Recognition of a tryptophan-bearing helix and its neighboring loop by a nanobody

A tryptophan stood out at this site, on a helix that also presented a lysine, a glutamate and two aliphatic side chains beside a proline-rich loop. The target was a bacterial protein containing a dinitrogenase iron-molybdenum cofactor biosynthesis domain, and the binder was a nanobody. All structures and effects on binding were computed, and none was measured.

Target sequence: MKIAIPIAGGTLCQHFGHCEQFALLDVDEAGGRVGAMSLHIPPPHEPGVLPKWLAELGVGLVIAGGMGQRAQAIFSEHGVKVVVGAQGGTPQEIAKAYLGGKLTTGPNACDH

Starting nanobody: EVQLVESGGGLVQAGGSLRLSCVASGITLGNNSLAWYRQPPGNERDWVATIVRSSTFYADSVKGRFTVSRDNAKNTLYLQMNSLEPEDTATYYCWDEKNRIWGQGTLVTVSS

In silico complex, binder last:
């Protein structure tokens, strides 16, 4: 499975739709291991583009600080799970914390 | 040597059509996220279209008029441009996101 994490400057980008890149991490969910990471430059944010583009890259889970409800619904339509409210860190730290059941989340930064 | 080479640009009247090609050498395009961008005279590069695996994505300004496709046997990315307008005048570039490489560009001039 691949986890996608939006990043800017090497760490979590607070807003899903405004990141510089996505870190895609191959993970062994059963073994709790983080494998290879690749960095991907997305097409520009257009309604519906990023969720489908990430799904085509084989992403099964997105971990973000904030994500609007419309984007979450589009991910669900493509079978991609979403975790919102991640508060910071490198992609590897966030993925490892998630797999270990230790990822703490705050409010969705995009809730209004 | 690794390169992307665009061709098929030229002068065309408004309402006309052109087909652009982008041939890769030294790399395999495969299922990579591939894109067309364009740079109007005196402006920055604008996203036009992306293809990843079987899904295509378009900027609103070209939807319904442009079609991106790829032929993996020929290691070639295509852009079919129909109903061309003067505002489509630009240098068109192909982009391979995985390999982070741009083509050299092909000029499209649409006259009124």
């Amino acid at each position: 499975m691949k986890i996608a994490i939006p990043i800017a400057g090497g760490t979590l980008c607070q807003h899903f739709g405004h990141c510089e890149q996505f870190a895609l991490l191959d993970v062994d969910e059963a073994g709790g291991r983080v494998g290879a990471m690749s960095l991907h430059i997305p097409p520009p944010h257009e309604p519906g583009v990023l969720p489908k583009w990430l799904a085509e890259l084989g992403v099964g889970l997105v971990i973000a600080g904030g994500m609007g409800q419309r984007a979450q619904a589009i991910f669900s339509e493509h079978g991609v799970k979403v975790v919102v409210g991640a508060q910071g860190g490198t992609p590897q730290e966030i993925a490892k914390a998630y797999l270990g059941g230790k990822l703490t989340t705050g409010p969705n930064a995009c809730d209004h | 040597e690794v390169q992307l080479v665009e061709s098929g640009g030229g002068l065309v009247q408004a309402g006309g059509s052109l087909r652009l090609s982008c041939v890769a050498s030294g790399i395999t395009l495969g299922n990579n996220s591939l894109a067309w961008y364009r740079q109007p005279p005196g402006n920055e590069r604008d996203w036009v279209a992306t293809i990843v695996r079987s899904s295509t994505f378009y900027a609103d300004s070209v939807k319904g008029r442009f079609t991106v496709s790829r032929d993996n046997a020929k290691n070639t990315l295509y852009l079919q441009m129909n109903s061309l307008e003067p505002e489509d005048t630009a240098t068109y570039y192909c982009w391979d996101e995985k390999n982070r490489i741009w083509g050299q560009g092909t000029l499209v001039t649409v006259s009124s």

Residues are numbered sequentially along each chain, not by an antibody scheme. Target residues are always marked as such, and all others belong to the binder. Each step altered the parent sequence, meaning the best design up to that point.

Step 1. Model output for F57D in CDR2 indicated greatly impaired binding. The F57 ring had rested against V49, K52 and W53 of the target helix, whereas the variant could not be placed reliably. Aspartate probably made a poor cover for this largely nonpolar surface, even with a lysine nearby.

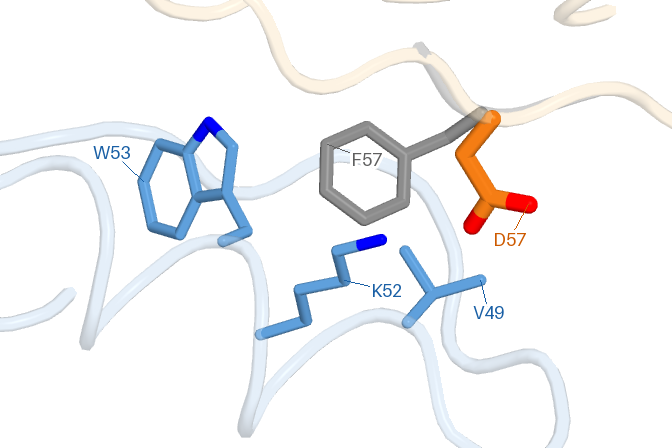
F57D laid onto the parent's pose beside target V49, K52 and W53, with the old side chain gray, the new one orange and target residues blue. These views use one predicted model apiece and draw its polar contacts as dashes; the text goes by what most predictions agree on, which may be fewer bonds.

Step 2. T50F in CDR2 merited a look because it was predicted to impair binding. T50 had only grazed target P43 and W53, and the variant had no dependable binding mode. A phenyl ring may have been too large for the space between the target's loop and helix.

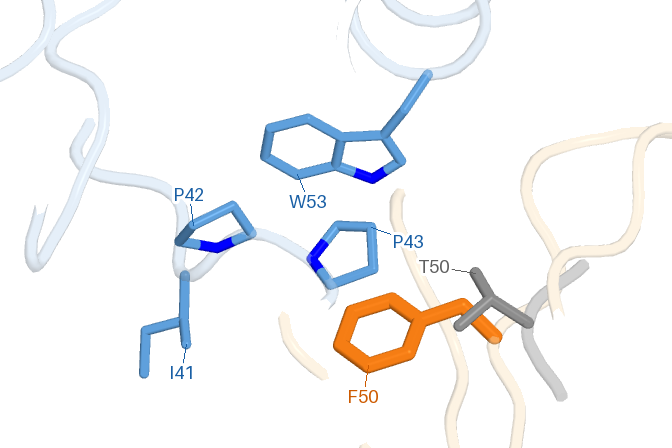
T50F near target I41, P42, P43 and W53.

Step 3. With R53H, F57Y, E97K and R100L introduced, predicted affinity fell sharply. In CDR3, E97 had formed hydrogen bonds with target H40 and the backbone of target I41, and R100 with target Q21 and the backbone of target L39. Charge reversal at 97 and a nonpolar side chain at 100 plausibly disrupted this network. No convincing complex emerged, however, and the two CDR2 substitutions could have contributed.

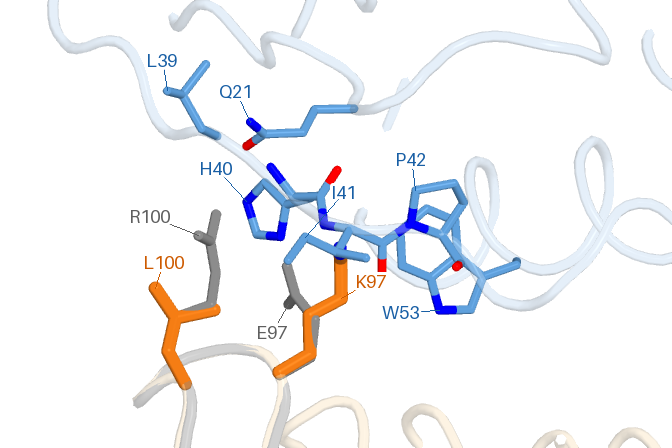
E97K and R100L laid onto the parent's pose near target Q21, L39, H40 and I41.

Step 4. The combination of S33E, R53K, S54E and E97N was predicted to be highly unfavorable for binding. S33 in CDR1 had been hydrogen-bonded to target W53, and S54 had sat at the edge of target E56. The variant's placement was uncertain. A new carboxylate near that target glutamate may have been repelled, although no substitution was isolated.

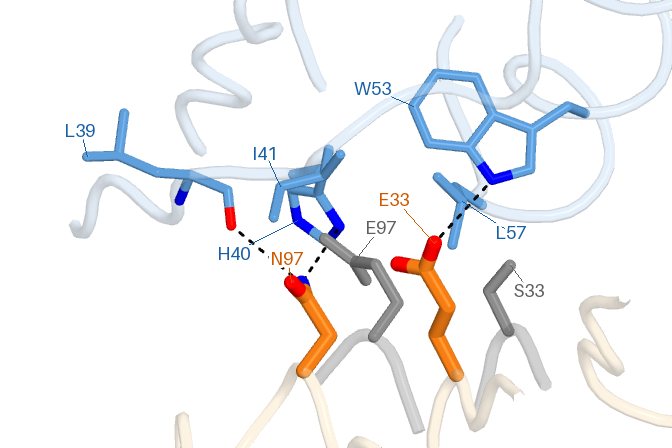
E97N and S33E with target H40, I41, W53 and L57.

Step 5. The complex bearing S54F, S55K, F57W and E97F was expected to be far looser than that of the parent sequence. The S55 hydroxyl had bonded to target E56, and phenylalanine could not reproduce the side-chain hydrogen bonding of E97. Lost polar contacts and added bulk were both possible causes, but the model settled on no arrangement that could distinguish them.

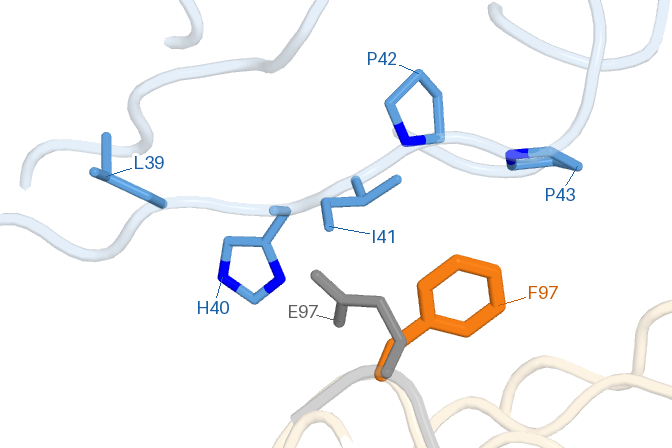
E97F laid onto the parent's pose near target H40, I41 and P42.

Step 6. For R53G, F57R, E97Y and R100H, the model indicated severely impaired binding. These substitutions removed the side chain that lay along target E56, put a charge against target W53 and replaced both polar CDR3 contacts. Without a trustworthy structure, the loss could not be apportioned.

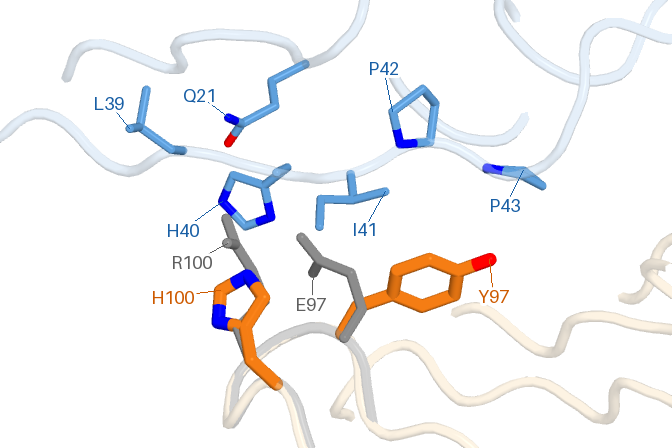
R100H and E97Y laid onto the parent's pose near target Q21, L39, H40 and I41.

Step 7. The set V52I, R53Q, S55G and R100G was of interest because it greatly weakened predicted binding. V52 had nestled against target W53, E56 and L57, and the variant found no secure position. Isoleucine was a modest change, while the glycines deleted hydrogen-bonding side chains in separate loops, a plausible but unproven cause.

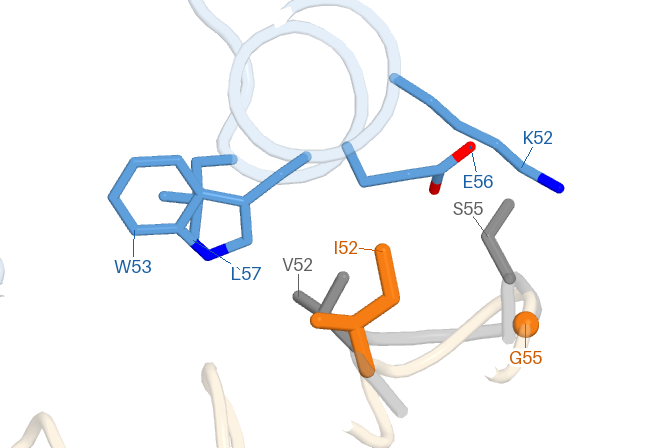
V52I and S55G beside target K52, W53, E56 and L57.

Step 8. With S33L introduced, computed affinity fell. Serine had both touched target W53 and formed a hydrogen bond with it, whereas the leucine variant could not be docked with confidence. Leucine has no acceptor for the indole NH, which suggested that nonpolar contact alone did not suit this position.

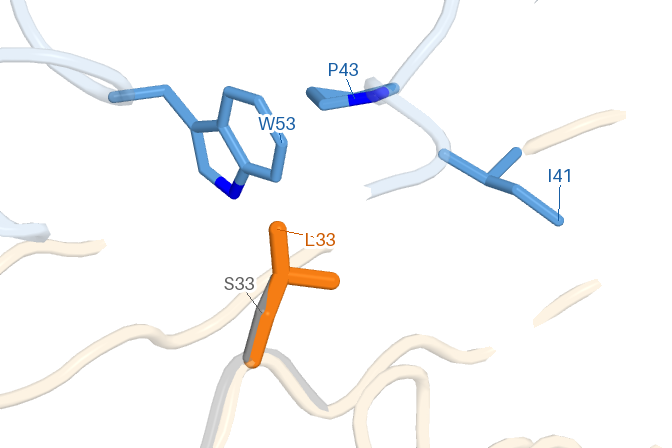
S33L laid onto the parent's pose near target I41, P43 and W53.

Step 9. V52L was predicted to be favorable for binding. Leucine met the same target residues as valine, W53, E56 and L57, and its longer reach probably fitted them better. The surroundings also adjusted: R53 gained a hydrogen bond to the backbone of target E56, and framework W47 replaced F57 against target V49. This variant became the parent sequence.

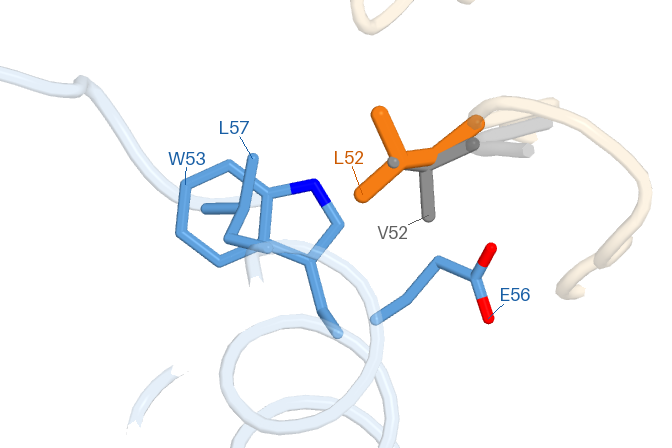
V52L against target W53, E56 and L57.

Step 10. The complex bearing R53K and S55T was predicted to be about as tight as that of the parent sequence. Lysine kept the hydrogen bond to the backbone of target E56. Threonine preserved serine's bond to the same residue and, with its extra methyl group, also reached target K52. The pair was not carried forward.

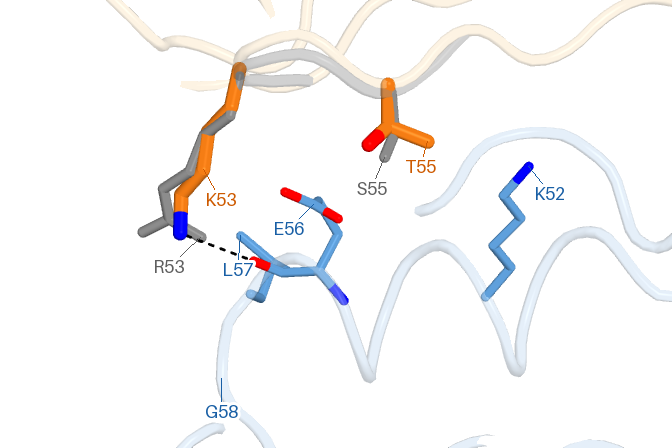
S55T and R53K beside target K52, E56 and L57.

Step 11. Model output for W95F in CDR3 showed greatly impaired binding. Both rings lay against target I41, so the contacts did not explain the loss. The smaller ring may have supported the binder's own structure differently in this background.

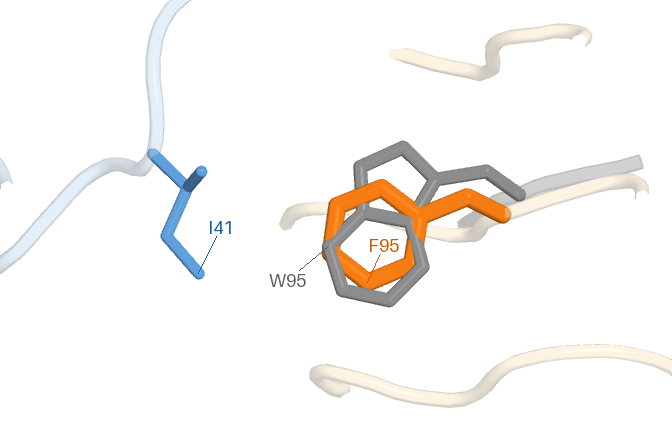
W95F beside target I41.

Step 12. R53K alone deserved attention because it was predicted to weaken binding. Lysine kept arginine's contact and backbone hydrogen bond with target E56, leaving no evident structural cause. Comparison with step 10 suggested that S55T had offset a cost of the lysine.

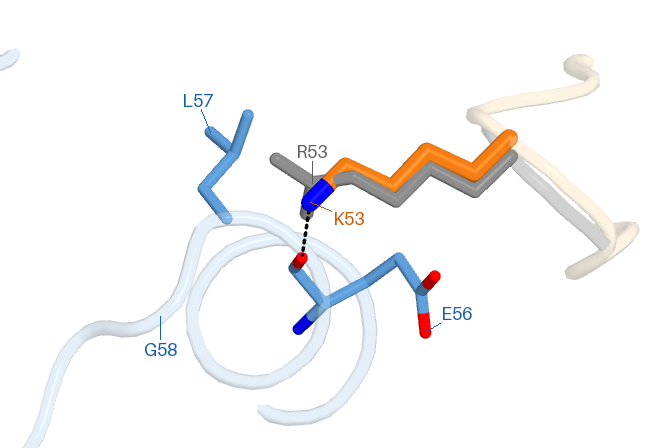
R53K near target E56, L57 and G58.

Step 13. With R53D introduced, predicted affinity dropped steeply, and no reliable complex was obtained. Arginine had bonded to the backbone of target E56 near the end of the helix, where exposed carbonyls generally favor a positive donor. Aspartate could not donate that bond and was probably repelled by the glutamate.

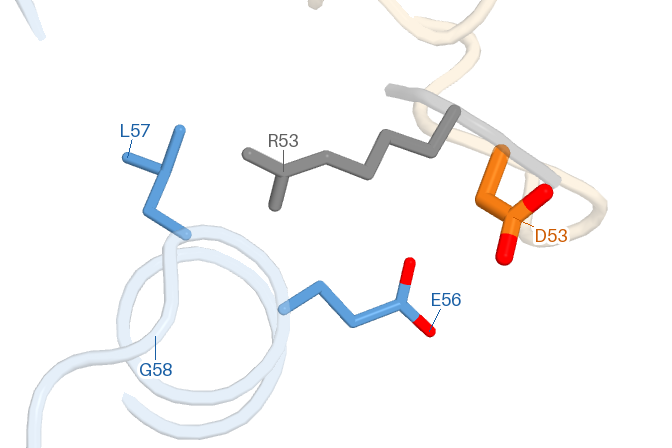
R53D near target E56, L57 and G58.

Step 14. Together, S33Q, R53K, S55T and Y58P were predicted to favor binding. Q33 kept the hydrogen bond to target W53 and added one to the backbone of target I41, bridging helix and loop. K53 and T55 remained bonded to target E56, while P58, like the tyrosine, only brushed target E46. Elsewhere, T50 closed on target P43 and D60 on target E46, but L52 lost contact with target W53, E97 stopped resting on target H40, and R100 lost its bond to target Q21. The glutamine bridge was an attractive explanation, though it was never tested alone. All four substitutions entered the parent sequence.

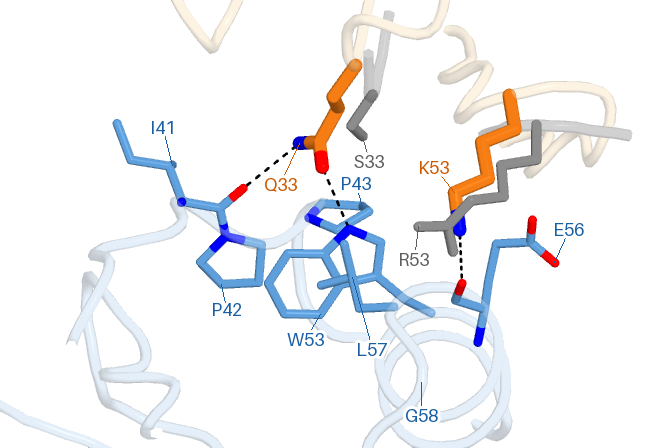
S33Q and R53K with target I41, W53, E56 and L57.

Step 15. The complex bearing T50I, L52F, F57M and R100G was expected to be much looser than that of the parent sequence. L52 had fitted against target E56 and L57, F57 against target K52 and W53, and R100 against target I41. The variant's orientation remained unresolved. Crowding at 50 or 52, or loss of the ring or the arginine, could each have played a part.

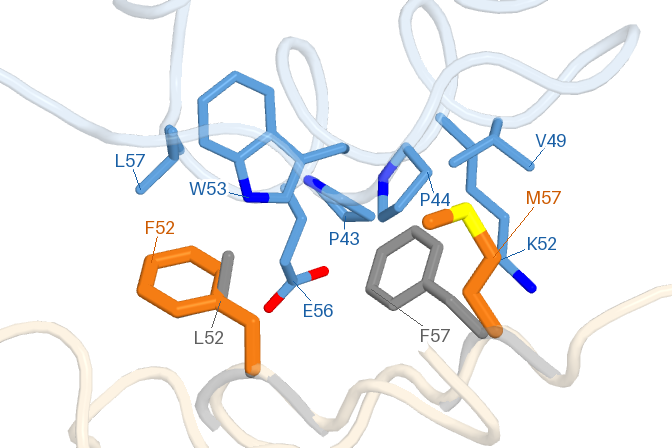
F57M and L52F laid onto the parent's pose near target K52, W53, E56 and L57.

Step 16. For L34N and W95F, the model indicated improved binding. Neither leucine nor asparagine at 34 in CDR1 touched the target consistently, and F95 made only glancing contact with target I41. R100 regained its hydrogen bond to the backbone of target L39, while T50 left target P43. Since W95F alone had been very costly in step 11, its effect apparently depended on N34 or on the substitutions of step 14, perhaps through the binder's internal packing. Both substitutions joined the parent sequence.

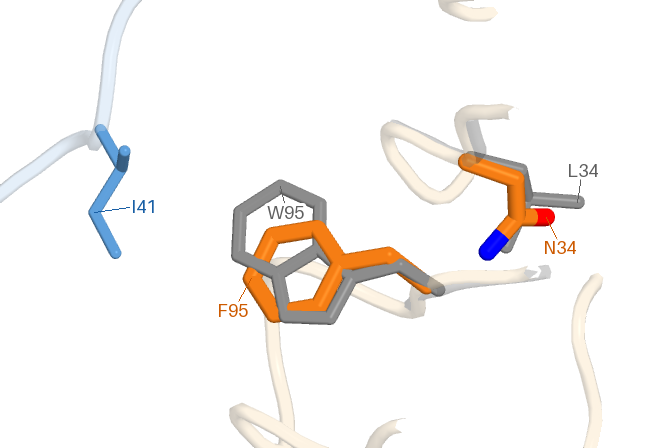
W95F and L34N, shown with target I41.

Step 17. L52Y with R100F merited a look because the pair sharply reduced predicted binding. The model could not position this variant with any assurance. Tyrosine may have overfilled leucine's place beside target E56 and L57, and phenylalanine could not replace arginine's bond to the backbone of target L39.

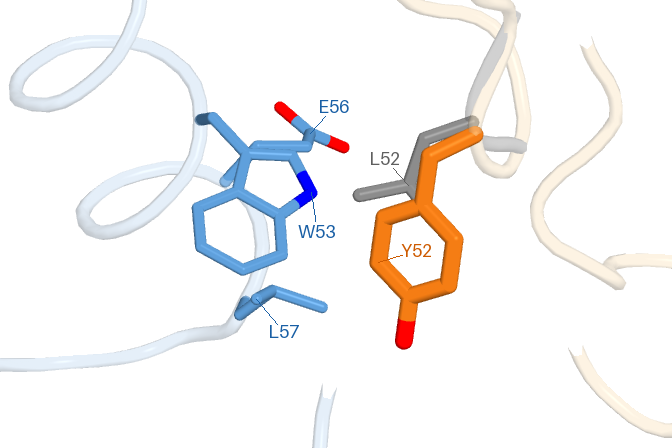
L52Y beside target W53, E56 and L57.

Step 18. With K53R, T55S, E97Q and R100K introduced, computed affinity fell markedly. R53 gained a salt bridge to target E56, and S55 kept its hydrogen bond there. Q97, however, lost contact with target H40 and the bond to the backbone of target I41. K100 lost the bond to target L39 and merely skimmed target Q21 and I41. The loss therefore probably arose in CDR3, despite the conservative nature of the substitutions.

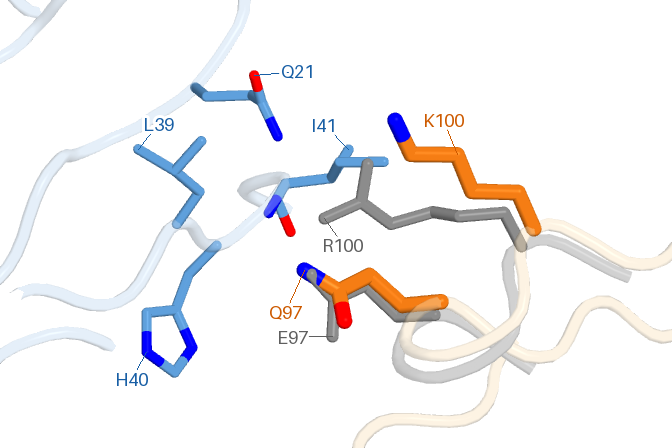
E97Q and R100K near target Q21, L39, H40 and I41.

The best design was that of step 16, carrying S33Q, L34N, V52L, R53K, S55T, Y58P and W95F. Its interface was modelled with confidence, and its predicted binding was far better than that of the starting nanobody.

Final nanobody: EVQLVESGGGLVQAGGSLRLSCVASGITLGNNQNAWYRQPPGNERDWVATILKSTTFPADSVKGRFTVSRDNAKNTLYLQMNSLEPEDTATYYCFDEKNRIWGQGTLVTVSS

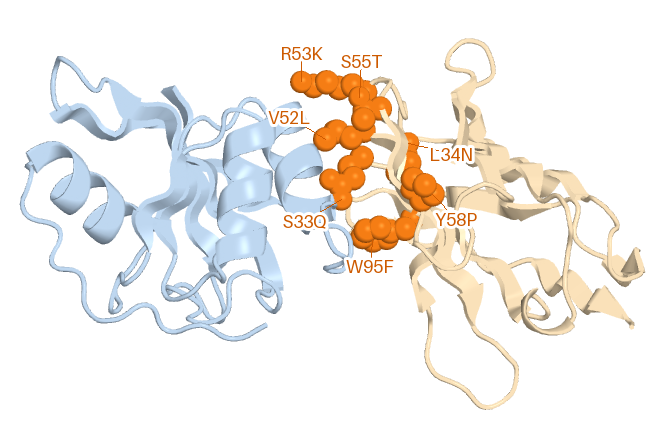
The final complex, with the target pale blue, the binder pale orange and the side chains that differ from the start as orange spheres.

The predictions favored a binder that held the target's helix and the adjoining strand and loop together. Around target W53, they favored phenylalanine at 57 and a neutral hydrogen-bonding side chain at 33, glutamine in the best design. Leucine at 52 suited target L57, while target E56 was served by a positive residue at 53 and a small hydroxyl side chain at 55. Framework W47 covered target P43, P44 and V49, and E97 and R100 secured the backbone of target I41 and L39.

The predictions disfavored aspartate at 53 or 57, leucine at 33 and phenylalanine at 50. Every variant that replaced E97 or R100, or put an aromatic ring at 52, also fared much worse, although always alongside other substitutions. Lysine at 53 and phenylalanine at 95 were each unfavorable alone, and the predictions supported them only in combination.